The site on Mediator of RNA polymerase II transcription subunit 21 from Kalmanozyma brasiliensis poses a problem of mixed chemistry. Its helices present leucines, isoleucines and valines alongside arginines, glutamates and glutamines, so a binder has to cover greasy surface while accommodating the polar groups around it. The binder here is a helical miniprotein of 87 residues. All structures are models, and every statement about binding rests on a computed assessment of the interface, with nothing measured.

Target sequence: MQITTQGLIECGHRLRAIQTELAHSNAPQLAPLVDAIQNRENTVLRKVVERDQLRKTTLKPEDGQVERDEDEARERIKALDEEVKLVRTEIAELMQEVYAESVELQLAEG

Starting binder: MKKTIILVILIVVLAIDYILLAIKDGSEVDESEIDEAAKMIKESFKNAGYSPEKLFDAFVKVFRKSGDPKSILELEEEFIEYIEENA

The two are predicted to dock like this:
């Protein structure tokens, strides 16, 4: 298992534990935001797997494969790249929402 | 665990998770993304009354120079240990 994949799994476990703590600490409004982030992370990972599989198939030397199939695969790879970037932008926006909410919660205690 | 401490840990984990996702995507992690993550972590610590300047410096260096996942995960543990020791 790659170190990066291992780290994402560990971060996911930590986030679920934190969601449980927040639900019991009068900050339940953060749990839906964290859920939304984790769902989008799963979407990015699925798209990255598909893209990487297409890259391996398209970039390998192949005897007699039609050039049209390579063009279609390259267009799908490009589309997946664009979709991944859009979803990652959504994650960043959700992180800003979590941060803003956390600041409000911290100020309410201070 | 105090809500303040839980919120700081949440921000640290989210920032590291976001950077790991960028590495998994195969993207170079942009300097602006690193700077925003470091700022978010730094402000969260300050709001909780902490000021771990050396950890912020290490975060920026690890992410800008190598983006090595092992170093990133070790840094996460150092942030959490700092919080637990200074709570």
């Amino acid at each position: 298992m790659q170190i990066t994949t291992q780290g994402l799994i560990e971060c996911g476990h930590r986030l679920r534990a934190i969601q449980t703590e927040l639900a019991h600490s009068n900050a339940p409004q953060l749990a839906p935001l964290v859920d939304a982030i984790q769902n989008r992370e799963n979407t990015v990972l699925r798209k990255v797997v598909e893209r990487d599989q297409l890259r391996k198939t398209t970039l390998k030397p192949e005897d007699g494969q039609v050039e049209r199939d390579e063009d279609e695969a390259r267009e799908r790879i490009k589309a997946l790249d664009e979709e991944v970037k859009l979803v990652r932008t959504e994650i960043a926006e959700l992180m800003q929402e979590v941060y803003a909410e956390s600041v409000e919660l911290q100020l309410a205690e201070g | 665990m105090k809500k303040t401490i839980i919120l700081v840990i949440l921000i640290v984990v989210l920032a590291i998770d976001y950077i790991l996702l960028a590495i998994k995507d195969g993207s170079e992690v942009d300097e602006s993304e690193i700077d925003e993550a470091a700022k978010m972590i730094k402000e969260s610590f300050k709001n909780a009354g902490y000021s771990p300047e050396k950890l912020f410096d290490a975060f920026v260096k690890v992410f800008r120079k190598s983006g090595d996942p092992k170093s990133i995960l070790e840094l996460e543990e150092e942030f959490i240990e700092y919080i637990e020791e200074n709570a």

Swaps are always in the binder, and each variant is built from and compared with the best design so far, initially the starting one.

The first variant pairs M1→S with I6→L. Binder M1 has no lasting target contact, while I6, in helix 1, rests against target E21 and L22. Computed binding goes down sharply, and the model cannot place the binder reliably. Leucine branches differently from isoleucine and may fit less well, but the two effects cannot be separated here.

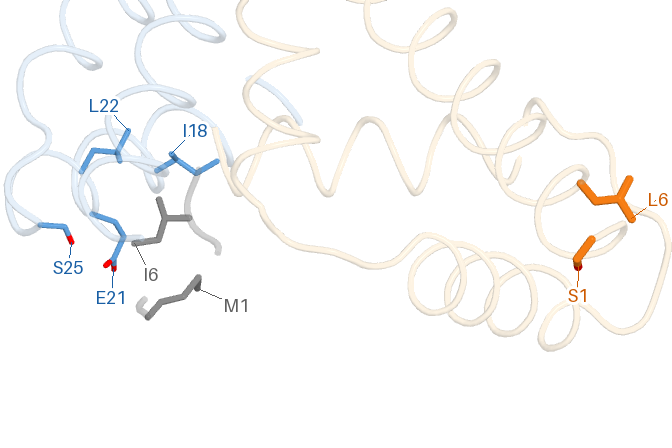
I6→L and M1→S overlaid on the earlier pose near target I18, E21, L22 and S25, with old side chains gray, new ones orange and target residues blue. Here and below, any dashes link polar atoms that lie close in one sampled model; the description keeps to bonds found in a majority of the models.

V13→T and K24→V come together in helix 1. V13 lies against target C11, R14 and L15, and K24 hydrogen-bonds to target Q2 and T5 while touching T4 and L8. The pair is predicted to be neutral and is not kept. Threonine, close to valine in shape, holds the same contacts. V24 trades the hydrogen bonds for contact with target M1 and L45, perhaps an even exchange.

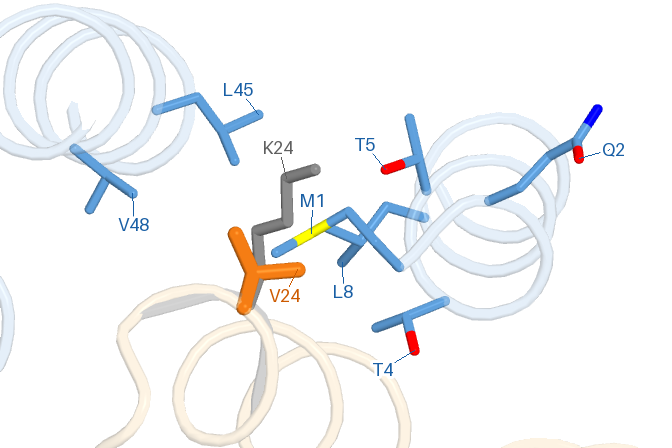
K24→V with target M1, Q2, T4, T5, L8, L45 and V48.

A22→L enlarges a helix 1 residue that only grazes target R88. The swap is predicted to be severely damaging, leaving no dependable model of the complex. So faint a contact explains little, though leucine may simply lack room.

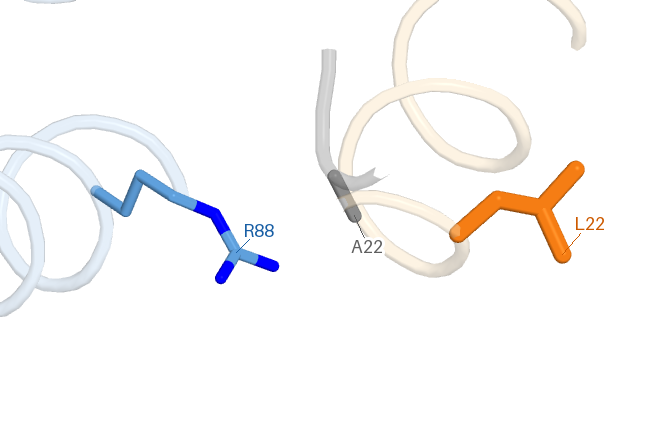
A22→L overlaid on the earlier pose beside target R88.

D17→S changes a helix 1 aspartate that touches target C11 and sits near the like charge of target E41. The modelled interaction gets weaker. Serine keeps the C11 contact and hydrogen-bonds to E41, which looks like good local chemistry and does not account for the decline. Elsewhere, binder N47 loses its hydrogen bond to target Q106.

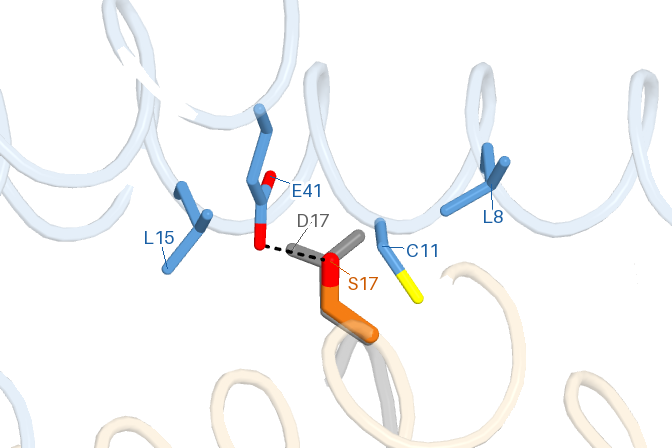
D17→S with target L8, C11, L15 and E41.

D17→Y puts an aromatic ring in the same spot by target C11 and E41. This is computed to be highly unfavorable, and no trustworthy binding arrangement emerges. The space between the target's helices is probably too tight for tyrosine.

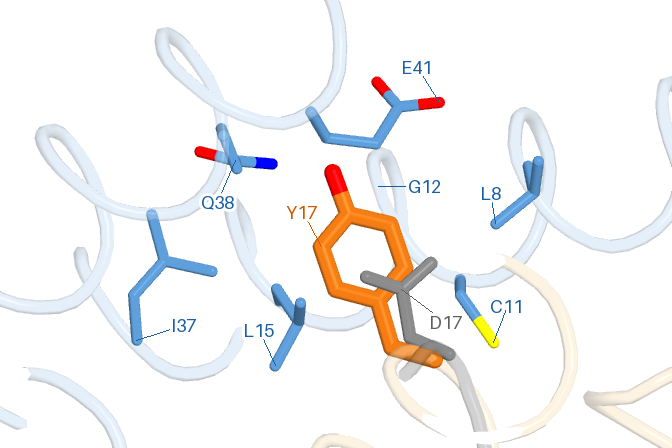
D17→Y with target L8, C11, G12, L15, I37, Q38 and E41.

The next variant combines I9→E in helix 1 with F79→L in helix 4. I9 just brushes target I18, and F79 makes no stable contact with the target. Computed binding goes down. E9 forms a salt bridge with target R14 and lies against I18, while L79 stays out of the interface. The new ion pair may not repay the cost of shielding a charge from water, or losing F79 may disturb the binder's own fold.

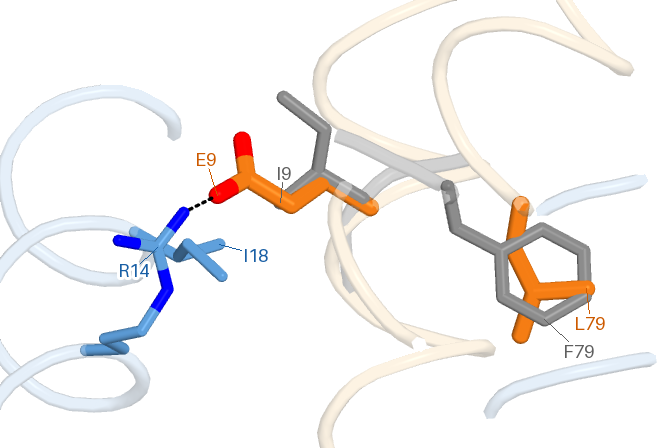
I9→E and F79→L, with target R14 and I18.

K3→L replaces a lysine at the start of helix 1 that touches target E109 and forms a salt bridge with it. The modelled interaction gets stronger, and this becomes the best design so far. L3 still touches E109 and also reaches target A27 and L105. Elsewhere, binder L10 picks up target V34, and binder S27 and S44 hydrogen-bond to target R88 and Q106. A salt bridge near solvent is often worth little, so covering nonpolar surface is plausibly the better use of this position.

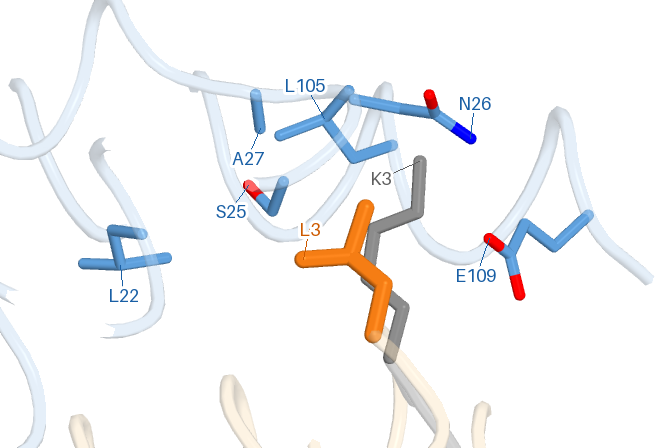
K3→L with target L22, S25, N26, A27, L105 and E109.

With L3 carried forward, L10→D alters a helix 1 leucine nestled among target I18, V34 and V98. It is predicted to be strongly deleterious, and the binder's placement becomes uncertain. Those nonpolar neighbors offer a carboxylate nothing to replace the water it would have to shed.

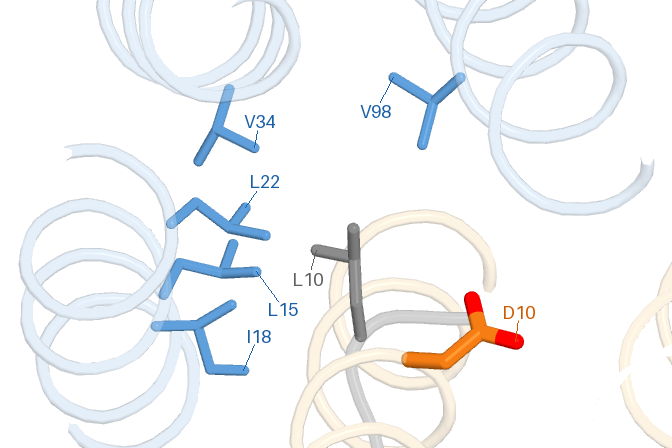
L10→D overlaid on the earlier pose among target L15, I18, L22, V34 and V98.

L3→Y and L14→R arrive together. L3 contacts target A27, L105 and E109, and L14, midway along helix 1, sits against target L15, I37 and V98. Computed binding falls steeply, with no reliable docked structure. A large cation in that greasy pocket is the likelier culprit, although the tyrosine could contribute.

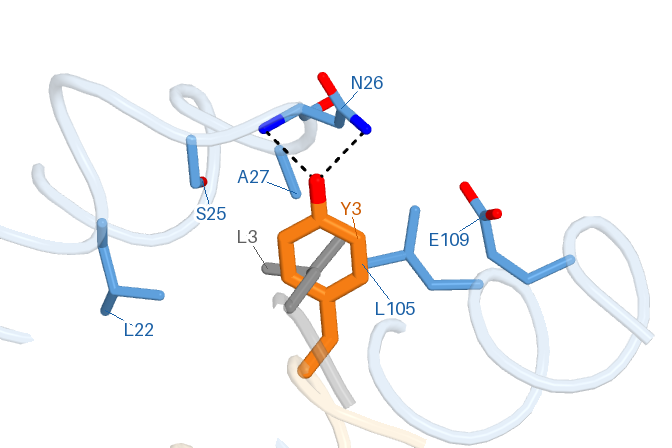
L3→Y with target L22, S25, N26, A27, L105 and E109.

Another variant joins D17→N with A48→K. D17 is next to target C11 and E41, and A48, in helix 2, makes only glancing contact with target Q106. The combination is computed to be very unfavorable. N17 hydrogen-bonds to E41, while K48 hydrogen-bonds to the backbone of Q106 and forms a salt bridge with target E109. Meanwhile, binder S27 loses its hydrogen bond to target R88, and binder E36 and M40 let go of target Q96. Those losses may outweigh the gains, but neither swap can be singled out.

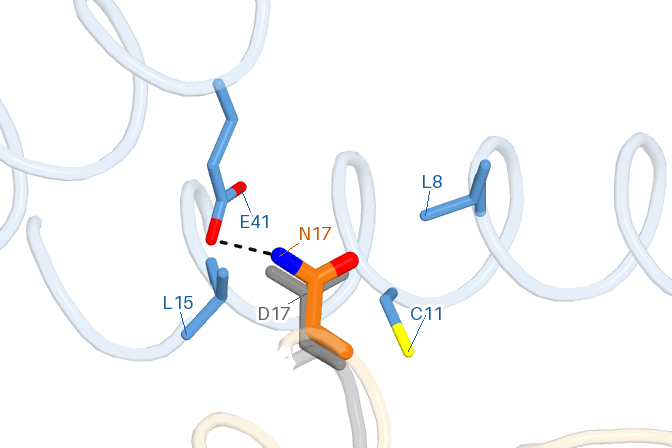
D17→N with target L8, C11, L15 and E41.

L14→Y is paired with M40→R. L14 occupies the pocket of target L15, I37 and V98, and M40, in helix 2, leans on target Q96 and Y99. The pair is predicted to be heavily damaging, and the model settles on no convincing complex. Tyrosine may overfill the pocket, and arginine may be a poor substitute for methionine's nonpolar surface.

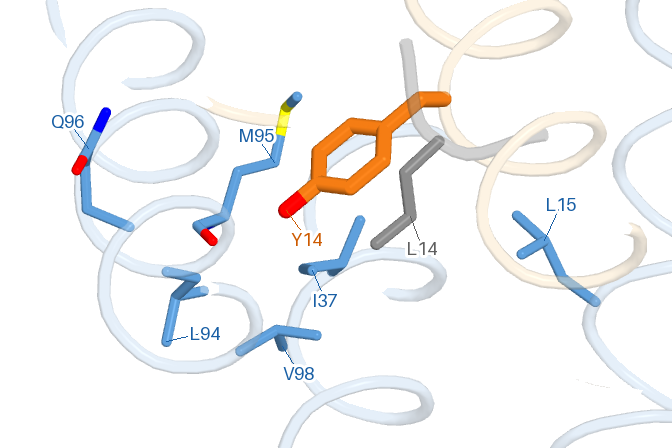
L14→Y overlaid on the earlier pose with target L15, I37, L94, M95, Q96 and V98.

L7→Y and D25→F put rings toward both ends of helix 1. L7 touches target S102 and L105. D25 touches target V48, forms salt bridges with target R51 and R88, and makes a backbone hydrogen bond with R51. The modelled interaction gets much weaker, and the binding geometry is left unresolved. Phenylalanine cannot supply the salt bridges and tyrosine may crowd its neighbors, so either could be responsible.

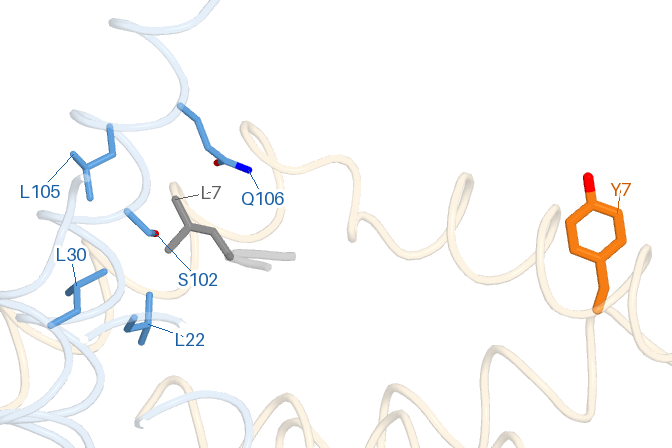
L7→Y overlaid on the earlier pose with target L22, L30, S102, L105 and Q106.

M1→S now appears alone, at a terminal residue that in this design skims target E21. It is predicted to be tolerated, with no real change, and is not adopted. S1 and binder T4 both gain hydrogen bonds to target E109, perhaps too exposed to matter. This points to I6→L as the trouble in the first variant, although that design still had K3.

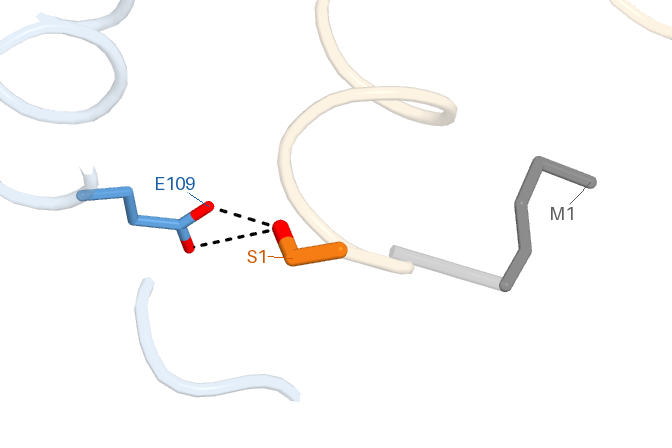
M1→S beside target E109, with the old binder overlaid on the new pose.

L14→E is a single swap at the leucine held by target L15, I37 and V98. Computed binding drops a long way, and the binder finds no well-defined position. Glutamate would bury a charge among nonpolar side chains, with the like charge of target E41 nearby.

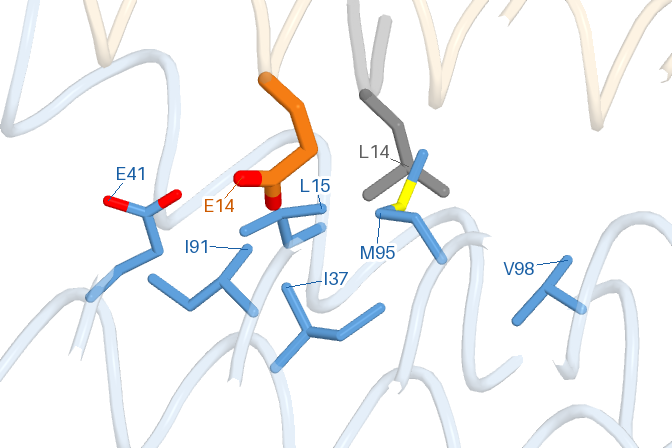
L14→E with target L15, I37, E41, I91, M95 and V98.

Y18→K replaces a helix 1 ring that spans target I91, A92 and M95. The swap is predicted to be markedly deleterious. Of those partners, K18 retains only M95. A thin, flexible chain with a charged tip probably cannot cover the patch as a broad ring does.

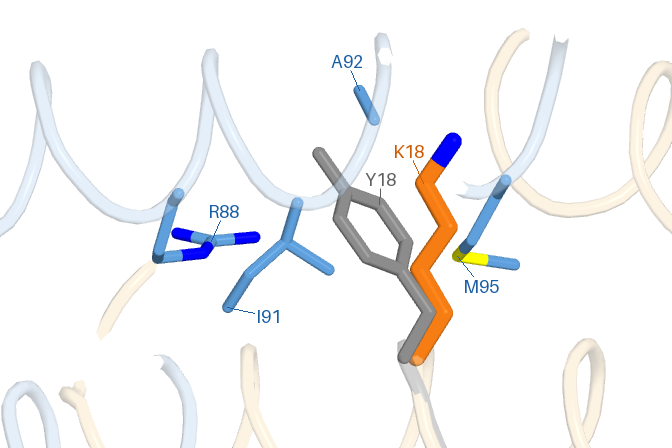
Y18→K with target R88, I91, A92 and M95.

L14→K places a positive charge where leucine meets target L15, I37 and V98. The modelled interaction gets far weaker. Lysine touches target L15, I37 and M95 and even forms a salt bridge with target E41, but it loses V98. Since both charges fare badly here as single swaps, the pocket appears to need nonpolar filling more than an ion pair.

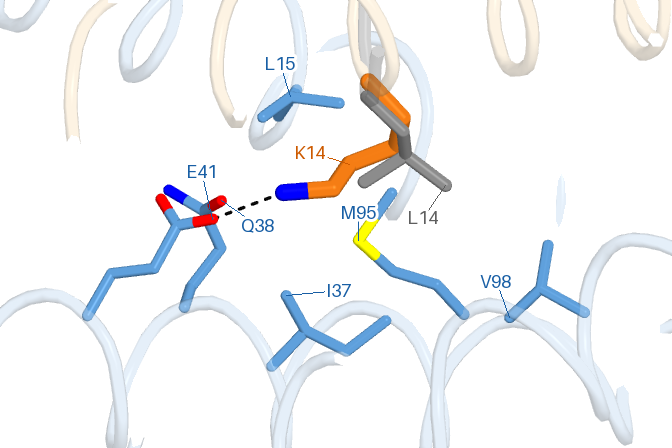
L14→K with target L15, I37, Q38, E41, M95 and V98.

D17→S returns, accompanied by K65→E. D17 still borders target C11 and E41, while K65, in helix 3, has no persistent target contact. The pair is predicted to be beneficial and becomes the best design so far. S17 again replaces the like-charge encounter with a hydrogen bond to E41, and E65 stays clear of the target. Binder I9 gains contact with target I18, and binder L21 shifts from target L45 to L8. Because D17→S alone lowered computed binding in the starting design, serine cannot simply take the credit. It may depend on L3, or E65 may act indirectly through the binder's charge or fold.

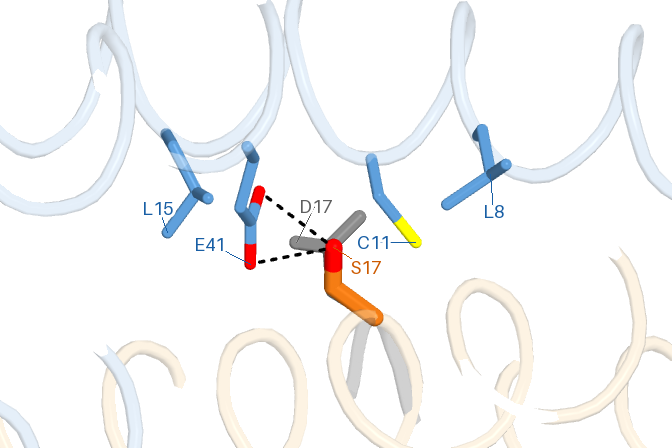
D17→S with target L8, C11, L15 and E41.

That variant is the best overall, carrying K3→L, D17→S and K65→E. Its computed binding is far stronger than that of the starting design, and its interface is modelled with confidence.

Final binder: MKLTIILVILIVVLAISYILLAIKDGSEVDESEIDEAAKMIKESFKNAGYSPEKLFDAFVKVFRESGDPKSILELEEEFIEYIEENA

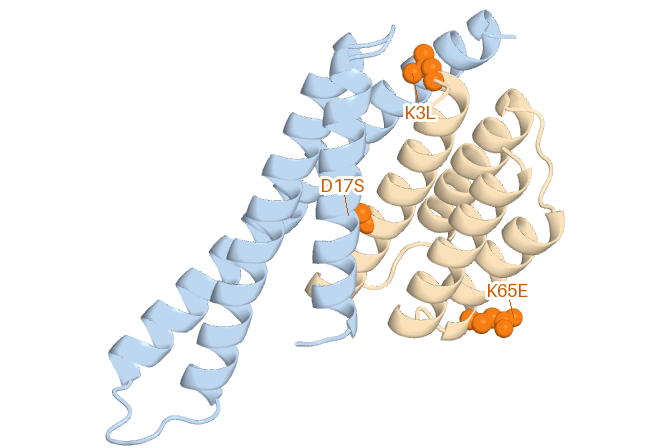
The whole final complex, with the target pale blue, the binder pale orange and side chains that differ from the start as orange spheres.

The predictions favor a binder whose first helix lays a nonpolar stripe along this target. The clearest preferences are leucine at position 10 against target I18, V34 and V98, leucine at 14 against target L15, I37 and V98, and tyrosine at 18 over target I91, A92 and M95. Leucine is favored over lysine at position 3, near target A27. Binder I6, L7 and D25, the last paired with target R51 and R88, are sensible to retain, though each was changed only alongside another swap.

At position 17, a small hydrogen-bond donor facing target E41 is favored only in the company of L3 and E65. Positions 1, 13 and 24 appear more forgiving. The predictions argue against charges at 10, 14 and 18, against bulk at 17 and 22, and against assuming that a new salt bridge or hydrogen bond will make up for lost nonpolar contact.